# Side-chain swaps in a minibinder against an HxlR-family regulator

The starting design is a 76-residue helical minibinder that rests its third and fourth helices against a bacterial transcriptional regulator of the HxlR family. All structures and outcomes here are computed rather than measured, so read every effect on binding as a prediction.

Target sequence: MSTHVEARFFQCPVDAGLALMAGKWKPRLLWKLYRYQTMRFGQFKRMLPDITDKMLTQQLRELEADGLITRRVYPVVPPKVEYTLSAFGKTLEPVIAAIATWGETHEQEIRSHLELHDVALQEKSS

Starting design: MSPKRRRMERDFREVLRYMREHYGAPPVSDELIEKVIESFSDEEVDNFFDYFYENKEAGDHEALFKLVTELLEQAA

Backbone model:
């Protein structure tokens, strides 16, 4: 007997809101598209220098498959490839902007809590 | 030849080797390969790397084969 397929139900609106855009990279990639409108693969790499080619490819393909970004391939040789927000992806701009505003407003407090965490980890290891 | 174009040539030859080994593609002369690499502006080299690395990491061999084939046809 099976009563639920849990992956098909959101427990709360926050779970639904995070489903397509959460993670270490996707909000940051969407923020670049909000700020700069059009991005290429190499431009993402320059602005996020710690992302690997593998991770960037995977993240962009997931965002495209989920309908949040548009990948446009121009018919030149070698192909020019550009990424933009889709109409659906643009609906997330207020959400990403609110995250950015909160981070800017509270940067010092956030940093101090992260630094205390790092010190605690170092003292336990020594 | 610049370090970036040397890297492009290496990646280009890697695809050609794979095509020969796995799909029976005919060999391509060094002269034609060099012509392809030398024919591009810096922007076109950047376009190559953007497209190449994304599709390589996606495992899209058909996209890489099409890229290399089109570059050879354009230079021929």
């Amino acid at each position: 007997m099976s009563t639920h397929v849990e992956a098909r139900f959101f427990q709360c609106p926050v779970d639904a809101g995070l489903a397509l855009m959460a993670g270490k990279w996707k909000p940051r990639l969407l923020w670049k598209l909000y700020r700069y409108q059009t991005m290429r693969f190499g431009q993402f790499k320059r602005m996020l220098p710690d992302i690997t080619d593998k991770m960037l490819t995977q993240q962009l393909r997931e965002l495209e498959a989920d309908g949040l970004i548009t990948r446009r391939v121009y018919p030149v040789v070698p192909p020019k490839v550009e990424y933009t927000l889709s109409a659906f992806g643009k609906t997330l701009e207020p959400v990403i902007a609110a995250i950015a505003t909160w981070g800017e407003t509270h940067e010092q407090e956030i940093r101090s809590h992260l630094e205390l965490h790092d010190v605690a980890l170092q003292e336990k290891s020594s | 030849m610049s370090p970036k174009r040397r890297r492009m040539e290496r990646d280009f030859r890697e695809v050609l080797r794979y095509m020969r080994e796995h799909y029976g593609a005919p060999p391509v002369s060094d002269e034609l390969i060099e012509k392809v690499i030398e024919s591009f502006s810096d922007e076109e080299v950047d376009n190559f790397f953007d497209y190449f690395y994304e599709n390589k990491e996606a495992g899209d061999h058909e996209a890489l084969f099409k890229l290399v084939t089109e570059l050879l046809e354009q230079a021929a």

A target loop running from Val77 to Lys80 meets both helices, with its Pro78 surrounded by binder Phe40, Glu44, Asn47, Phe48, Leu67 and Leu71. Along helix 3, binder Asp50 forms a salt bridge with target Arg40, and binder Glu54 pairs with target Arg61 and Arg71.

Each trial is compared with the parent sequence, the best design up to that point.

## L67M

What happens when binder Leu67, in helix 4, becomes methionine?

Prediction: L67M ranks far better. Leucine lies against target Pro78, while methionine reaches both Pro78 and Pro79. Its longer, unbranched chain probably follows the proline rings more closely, though binder Gln74 loosens its contact with target Val77. The swap enters the parent sequence.

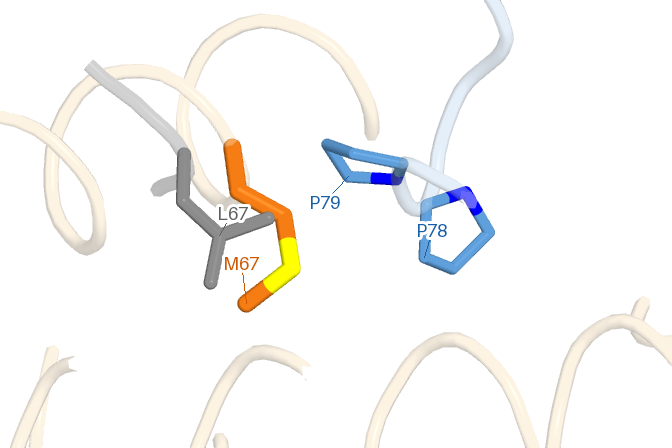
L67M beside target Pro78 and Pro79, with the old side chain gray, the new one orange and target residues blue. Only one of the repeated predictions is pictured each time, with dashes for its possible hydrogen bonds; the text goes by what most predictions agree on, which may be fewer bonds.

## E43I/D50A

How does binder helix 3 fare with isoleucine for Glu43 and alanine for Asp50?

Prediction: E43I/D50A ranks far worse and is dropped. The variant cannot be placed reliably on the target, so its contacts are unknown. In the parent sequence, Glu43 pairs with target Lys80, while Asp50 pairs with target Arg40 and hydrogen-bonds to the Gly42 backbone. Neither replacement side chain can make such bonds, a plausible cause.

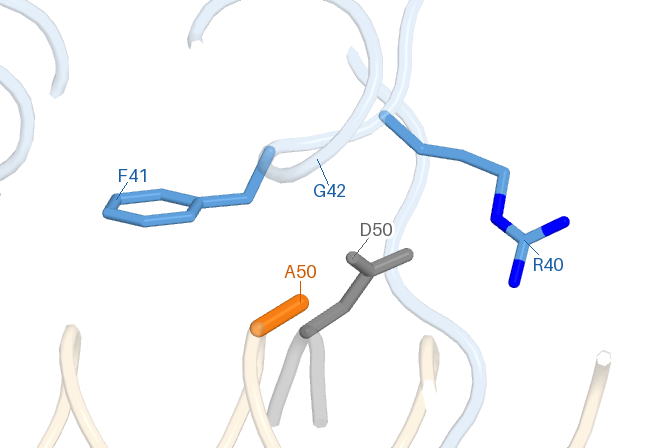
D50A with target Arg40, Phe41 and Gly42.

## A58N/Q74M

What if binder Ala58 becomes asparagine and Gln74 becomes methionine?

Prediction: A58N/Q74M is predicted to destabilize the complex greatly, so the parent sequence stands. In helix 3, Ala58 grazes target Thr57 and Arg61, and asparagine grazes only Arg61. In helix 4, Met74 makes fuller contact with target Val77 than glutamine does. These small changes do not explain the result.

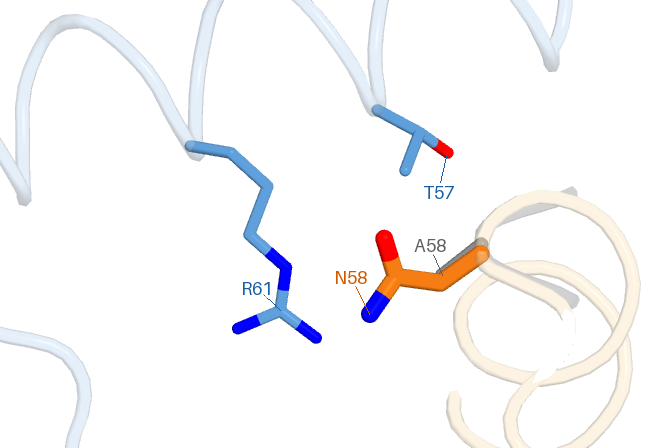
A58N near target Thr57 and Arg61.

## D50Y/E70T

What comes of tyrosine at binder position 50 and threonine at 70?

Prediction: D50Y/E70T ranks far worse and is set aside. Tyr50 lies over target Arg40, Phe41 and Gly42 and hydrogen-bonds to Arg46, but gives up aspartate's salt bridge and backbone hydrogen bond. Thr70, in helix 4, touches target Val77 as glutamate does, and binder Glu57 no longer crowds the like charge of target Asp53. Losing the aspartate is the likelier cause, although the swaps are not tested separately.

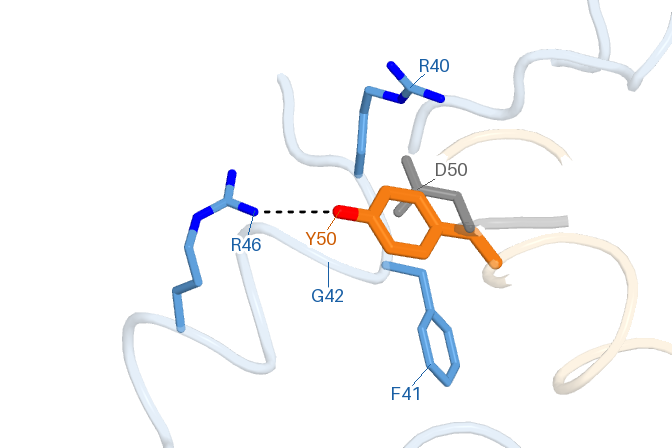
D50Y among target Arg40, Phe41, Gly42 and Arg46.

## D46A/E57A

What is the effect of turning Asp46 and Glu57, both in binder helix 3, into alanines?

Prediction: D46A/E57A is predicted to stabilize the complex. Glu57 sits near the negative charge of target Asp53. Alanine removes that pairing and still touches target Asp53 and Thr57, though no longer Lys54. Binder Glu54 gains a backbone hydrogen bond with target Thr57, while position 46 only brushes target Arg40 either way. Relief of repulsion may explain the gain, but credit belongs to the pair, and both swaps carry forward.

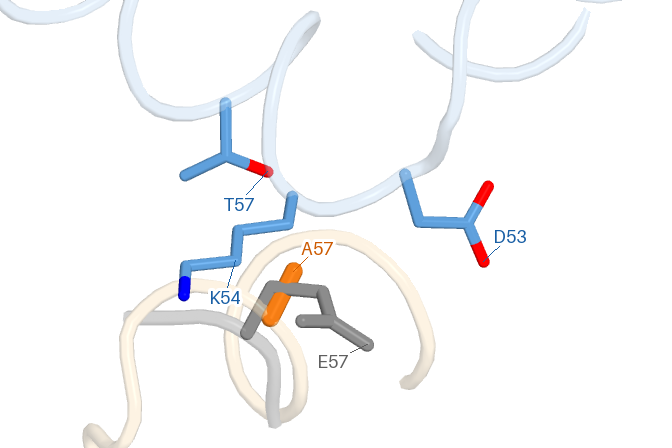
E57A with target Asp53, Lys54 and Thr57.

## Y53F/M67R

How does the binder respond when Tyr53 becomes phenylalanine and Met67 becomes arginine?

Prediction: Y53F/M67R ranks far worse and is not kept. No dependable bound arrangement emerges. In the parent sequence, Tyr53 of helix 3 leans on target Phe41, and Met67 covers target Pro78 and Pro79. Phenylalanine removes only a hydroxyl, whereas arginine brings a charge to a nonpolar patch, making it the stronger suspect.

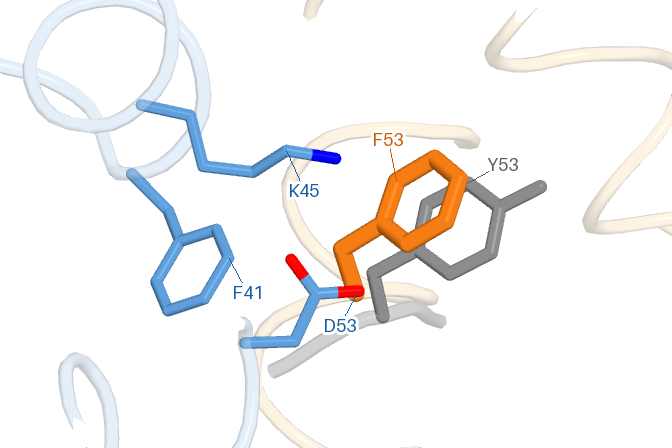
Y53F with target Phe41, Lys45 and Asp53.

## E43W/N47Y

What do aromatic rings do in place of Glu43 and Asn47 on binder helix 3?

Prediction: With E43W/N47Y the design ranks worse, and the parent sequence stays. Trp43 loses the salt bridge to target Lys80 and only skims Arg40. Tyr47 leaves target Pro78 and Pro79 for Arg40, while retaining Lys80. Binder Leu71 also parts from target Pro78, and binder Ala57 from target Thr57, suggesting that the bulky rings disturb the wider fit.

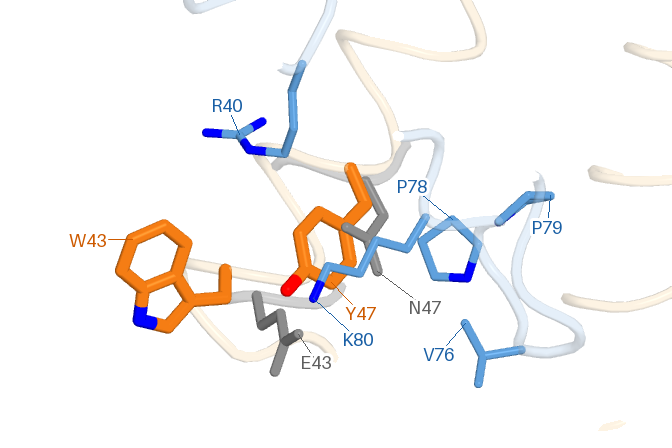
N47Y and E43W near target Arg40, Val76, Pro78, Pro79 and Lys80.

## Y53R

What if binder Tyr53 alone changes to arginine?

Prediction: Y53R ranks about the same and is not adopted here. Arginine preserves the contact with target Phe41, reaches Lys45 and forms a salt bridge with target Asp53. Because Lys45 is also positive, attraction and repulsion may roughly cancel.

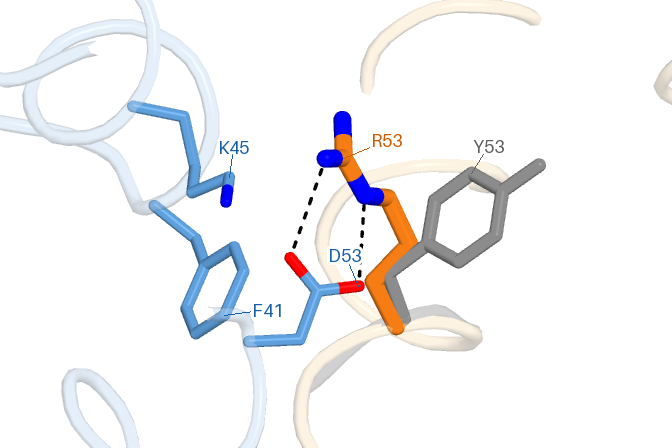
Y53R beside target Phe41, Lys45 and Asp53.

## E43D/E54Y

Where does the design land with aspartate for binder Glu43 and tyrosine for Glu54?

Prediction: E43D/E54Y is predicted to destabilize the complex and is dropped. The shorter Asp43 no longer pairs with target Lys80. Tyr54 contacts target Phe41, Thr57, Arg61 and Arg71, but lacks glutamate's salt bridges to those arginines and its hydrogen bond to target Tyr83. A neutral ring seems a poor substitute for an acid at this positive site.

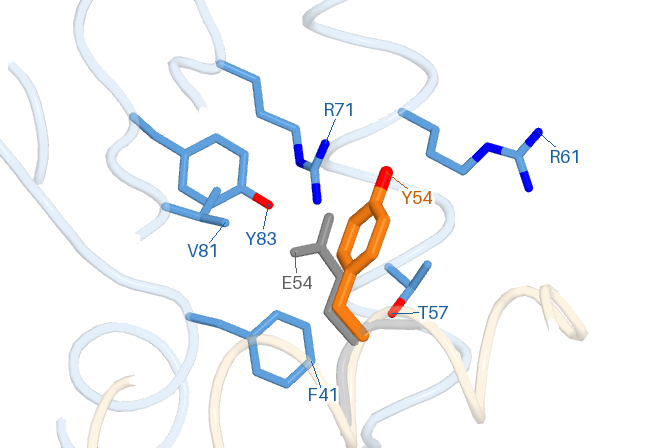
E54Y with target Phe41, Arg61, Arg71 and Tyr83.

## E54M/Q74I

What about methionine at binder position 54, together with isoleucine at 74?

Prediction: E54M/Q74I ranks worse, leaving the parent sequence unchanged. Met54 settles against target Phe41 and Val81, without the polar links to target Thr57, Arg61, Arg71 and Tyr83. Position 74 hardly meets target Val77 before or after, so the missing glutamate is the more probable cause.

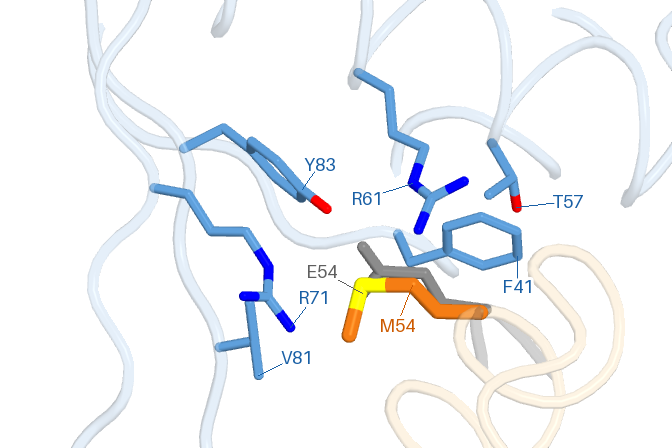
E54M among target Phe41, Arg61, Arg71, Val81 and Tyr83.

## F40L/Y53R

What happens when binder Phe40, in the loop before helix 3, becomes leucine and Tyr53 becomes arginine?

Prediction: F40L/Y53R ranks better, and both swaps join the parent sequence. Leu40 touches target Pro78, as phenylalanine does. Arg53 again pairs with target Asp53 close to Lys45, while binder Glu54 loses its backbone hydrogen bond with target Thr57. Since Y53R alone makes little difference to the same parent sequence, F40L appears to supply the gain, by itself or together with the arginine. The contacts do not show how.

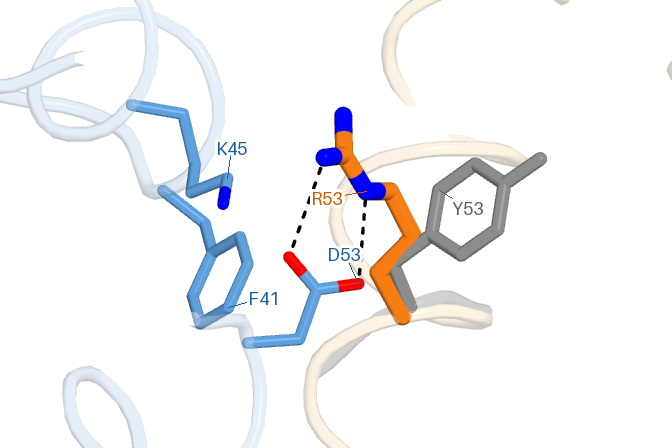
Y53R facing target Phe41, Lys45 and Asp53.

## E44Q/E70Q

What follows from changing binder Glu44 and Glu70 to glutamine?

Prediction: E44Q/E70Q leaves the ranking essentially unchanged and is not retained. Position 44 in helix 3 still meets target Pro78, and position 70 in helix 4 still meets target Val77. These nonpolar partners probably have little use for the charges.

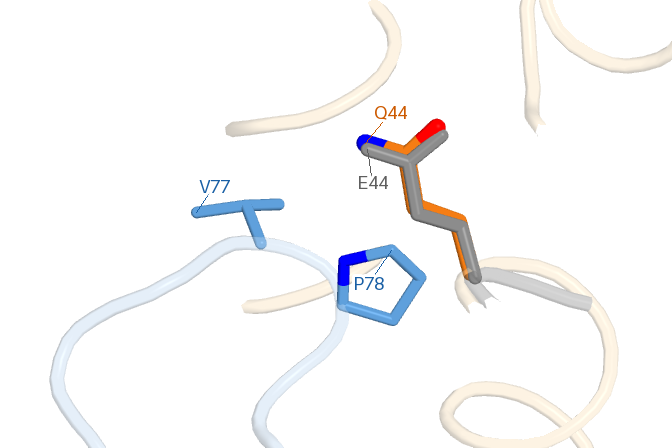
E44Q next to target Val77 and Pro78.

## N47M/E54L

How does binder helix 3 do with methionine for Asn47 and leucine for Glu54?

Prediction: N47M/E54L is predicted to destabilize the complex severely and is discarded. Met47 contacts target Arg40 and Lys80 but loses Pro78 and Pro79. Leu54 rests on target Phe41 and Thr57, with no bonds to Arg61, Arg71 or Tyr83. Disrupting both regions at once may account for the size of the drop.

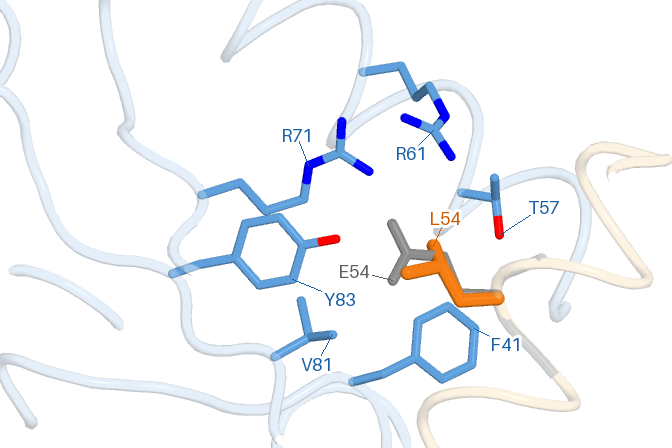
E54L with target Phe41, Thr57, Arg61, Arg71 and Tyr83.

## L71F

What if Leu71 in binder helix 4 becomes phenylalanine?

Prediction: L71F ranks worse, so leucine stays. The ring keeps the contacts with target Val77 and Pro78, and binder Gln74 now sits against Val77 too. However, binder Leu40 loses target Pro78, and binder Asn47 loses both prolines. The larger side chain seems to wedge the target loop away from its other partners.

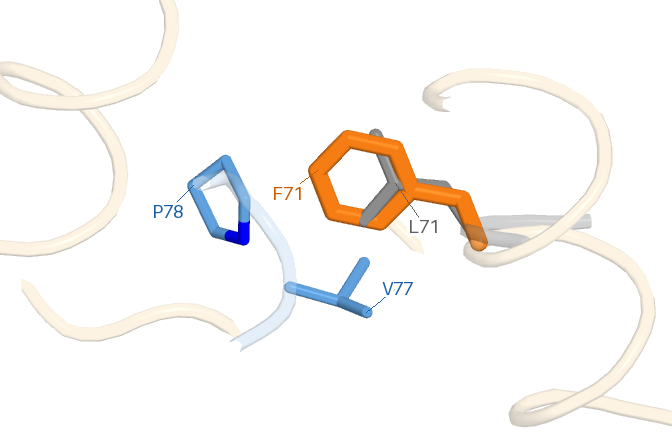
L71F against target Val77 and Pro78.

## E34M/F65V

What is the result of methionine for Glu34 in binder helix 2 and valine for Phe65 in helix 4?

Prediction: E34M/F65V ranks about level with the parent sequence and is not carried forward. Neither position holds a lasting contact with the target before or after, which fits the lack of effect.

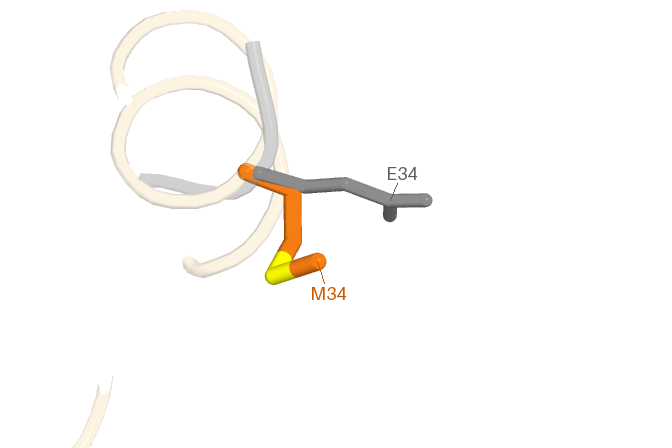
E34M, with no target residue near enough to be drawn.

## N47I

How does isoleucine compare with asparagine at binder position 47?

Prediction: N47I ranks about the same, and asparagine remains. Ile47 keeps target Pro78 and Lys80 and trades Pro79 for Arg40. Elsewhere, binder Leu40 and Leu71 lose target Pro78, and binder Glu43 loses its salt bridge to target Lys80. Isoleucine's nonpolar surface may compensate for these losses.

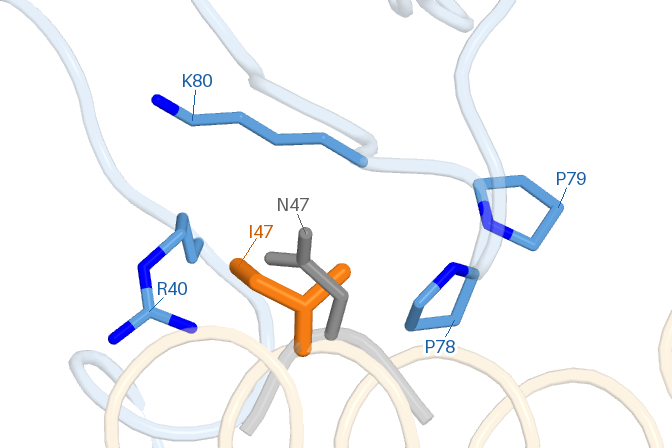
N47I with target Arg40, Pro78, Pro79 and Lys80.

## F40L/D46A/Y53R/E57A/L67M

The best design of the series carries these five swaps. It ranks far better than the starting design, and its interface is predicted with confidence.

Final sequence: MSPKRRRMERDFREVLRYMREHYGAPPVSDELIEKVIESLSDEEVANFFDYFRENKAAGDHEALFKMVTELLEQAA

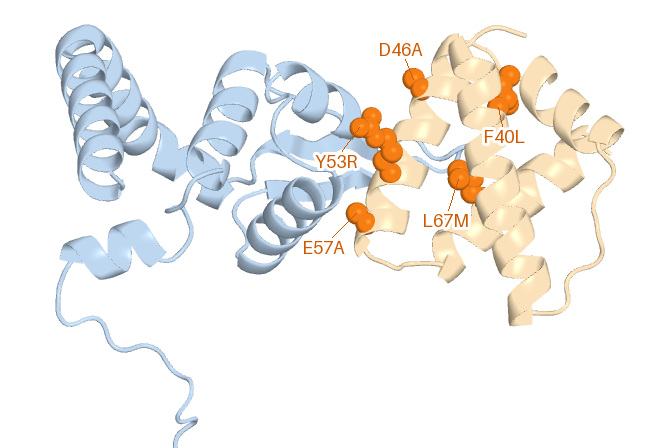
The whole final complex, with the target pale blue, the binder pale orange and side chains that differ from the start as orange spheres.

## What does this target want from a binder?

The predictions favor a close, largely nonpolar fit around target Val77, Pro78 and Pro79. Binder Met67 is the clearest contributor, supported by Leu40, Phe48, Tyr51 and Leu71. At binder position 47, compact asparagine or isoleucine keeps contact with target Pro78.

They also favor acids facing the target's arginines: binder Asp50 for target Arg40 and the Gly42 backbone, and binder Glu54 for target Arg61, Arg71 and Tyr83. Every variant lacking either acid ranks worse, although each includes a second swap. Near target Asp53, the preferred binder has a small, neutral Ala57 and an Arg53 that offers no clear gain alone. The charges at binder positions 44 and 70 appear dispensable.

The predictions argue against phenylalanine at binder position 71. Less certainly, because the evidence comes from paired swaps, they disfavor arginine at 67, tyrosine or methionine at 47, an acid at 57, and Asn58 combined with Met74.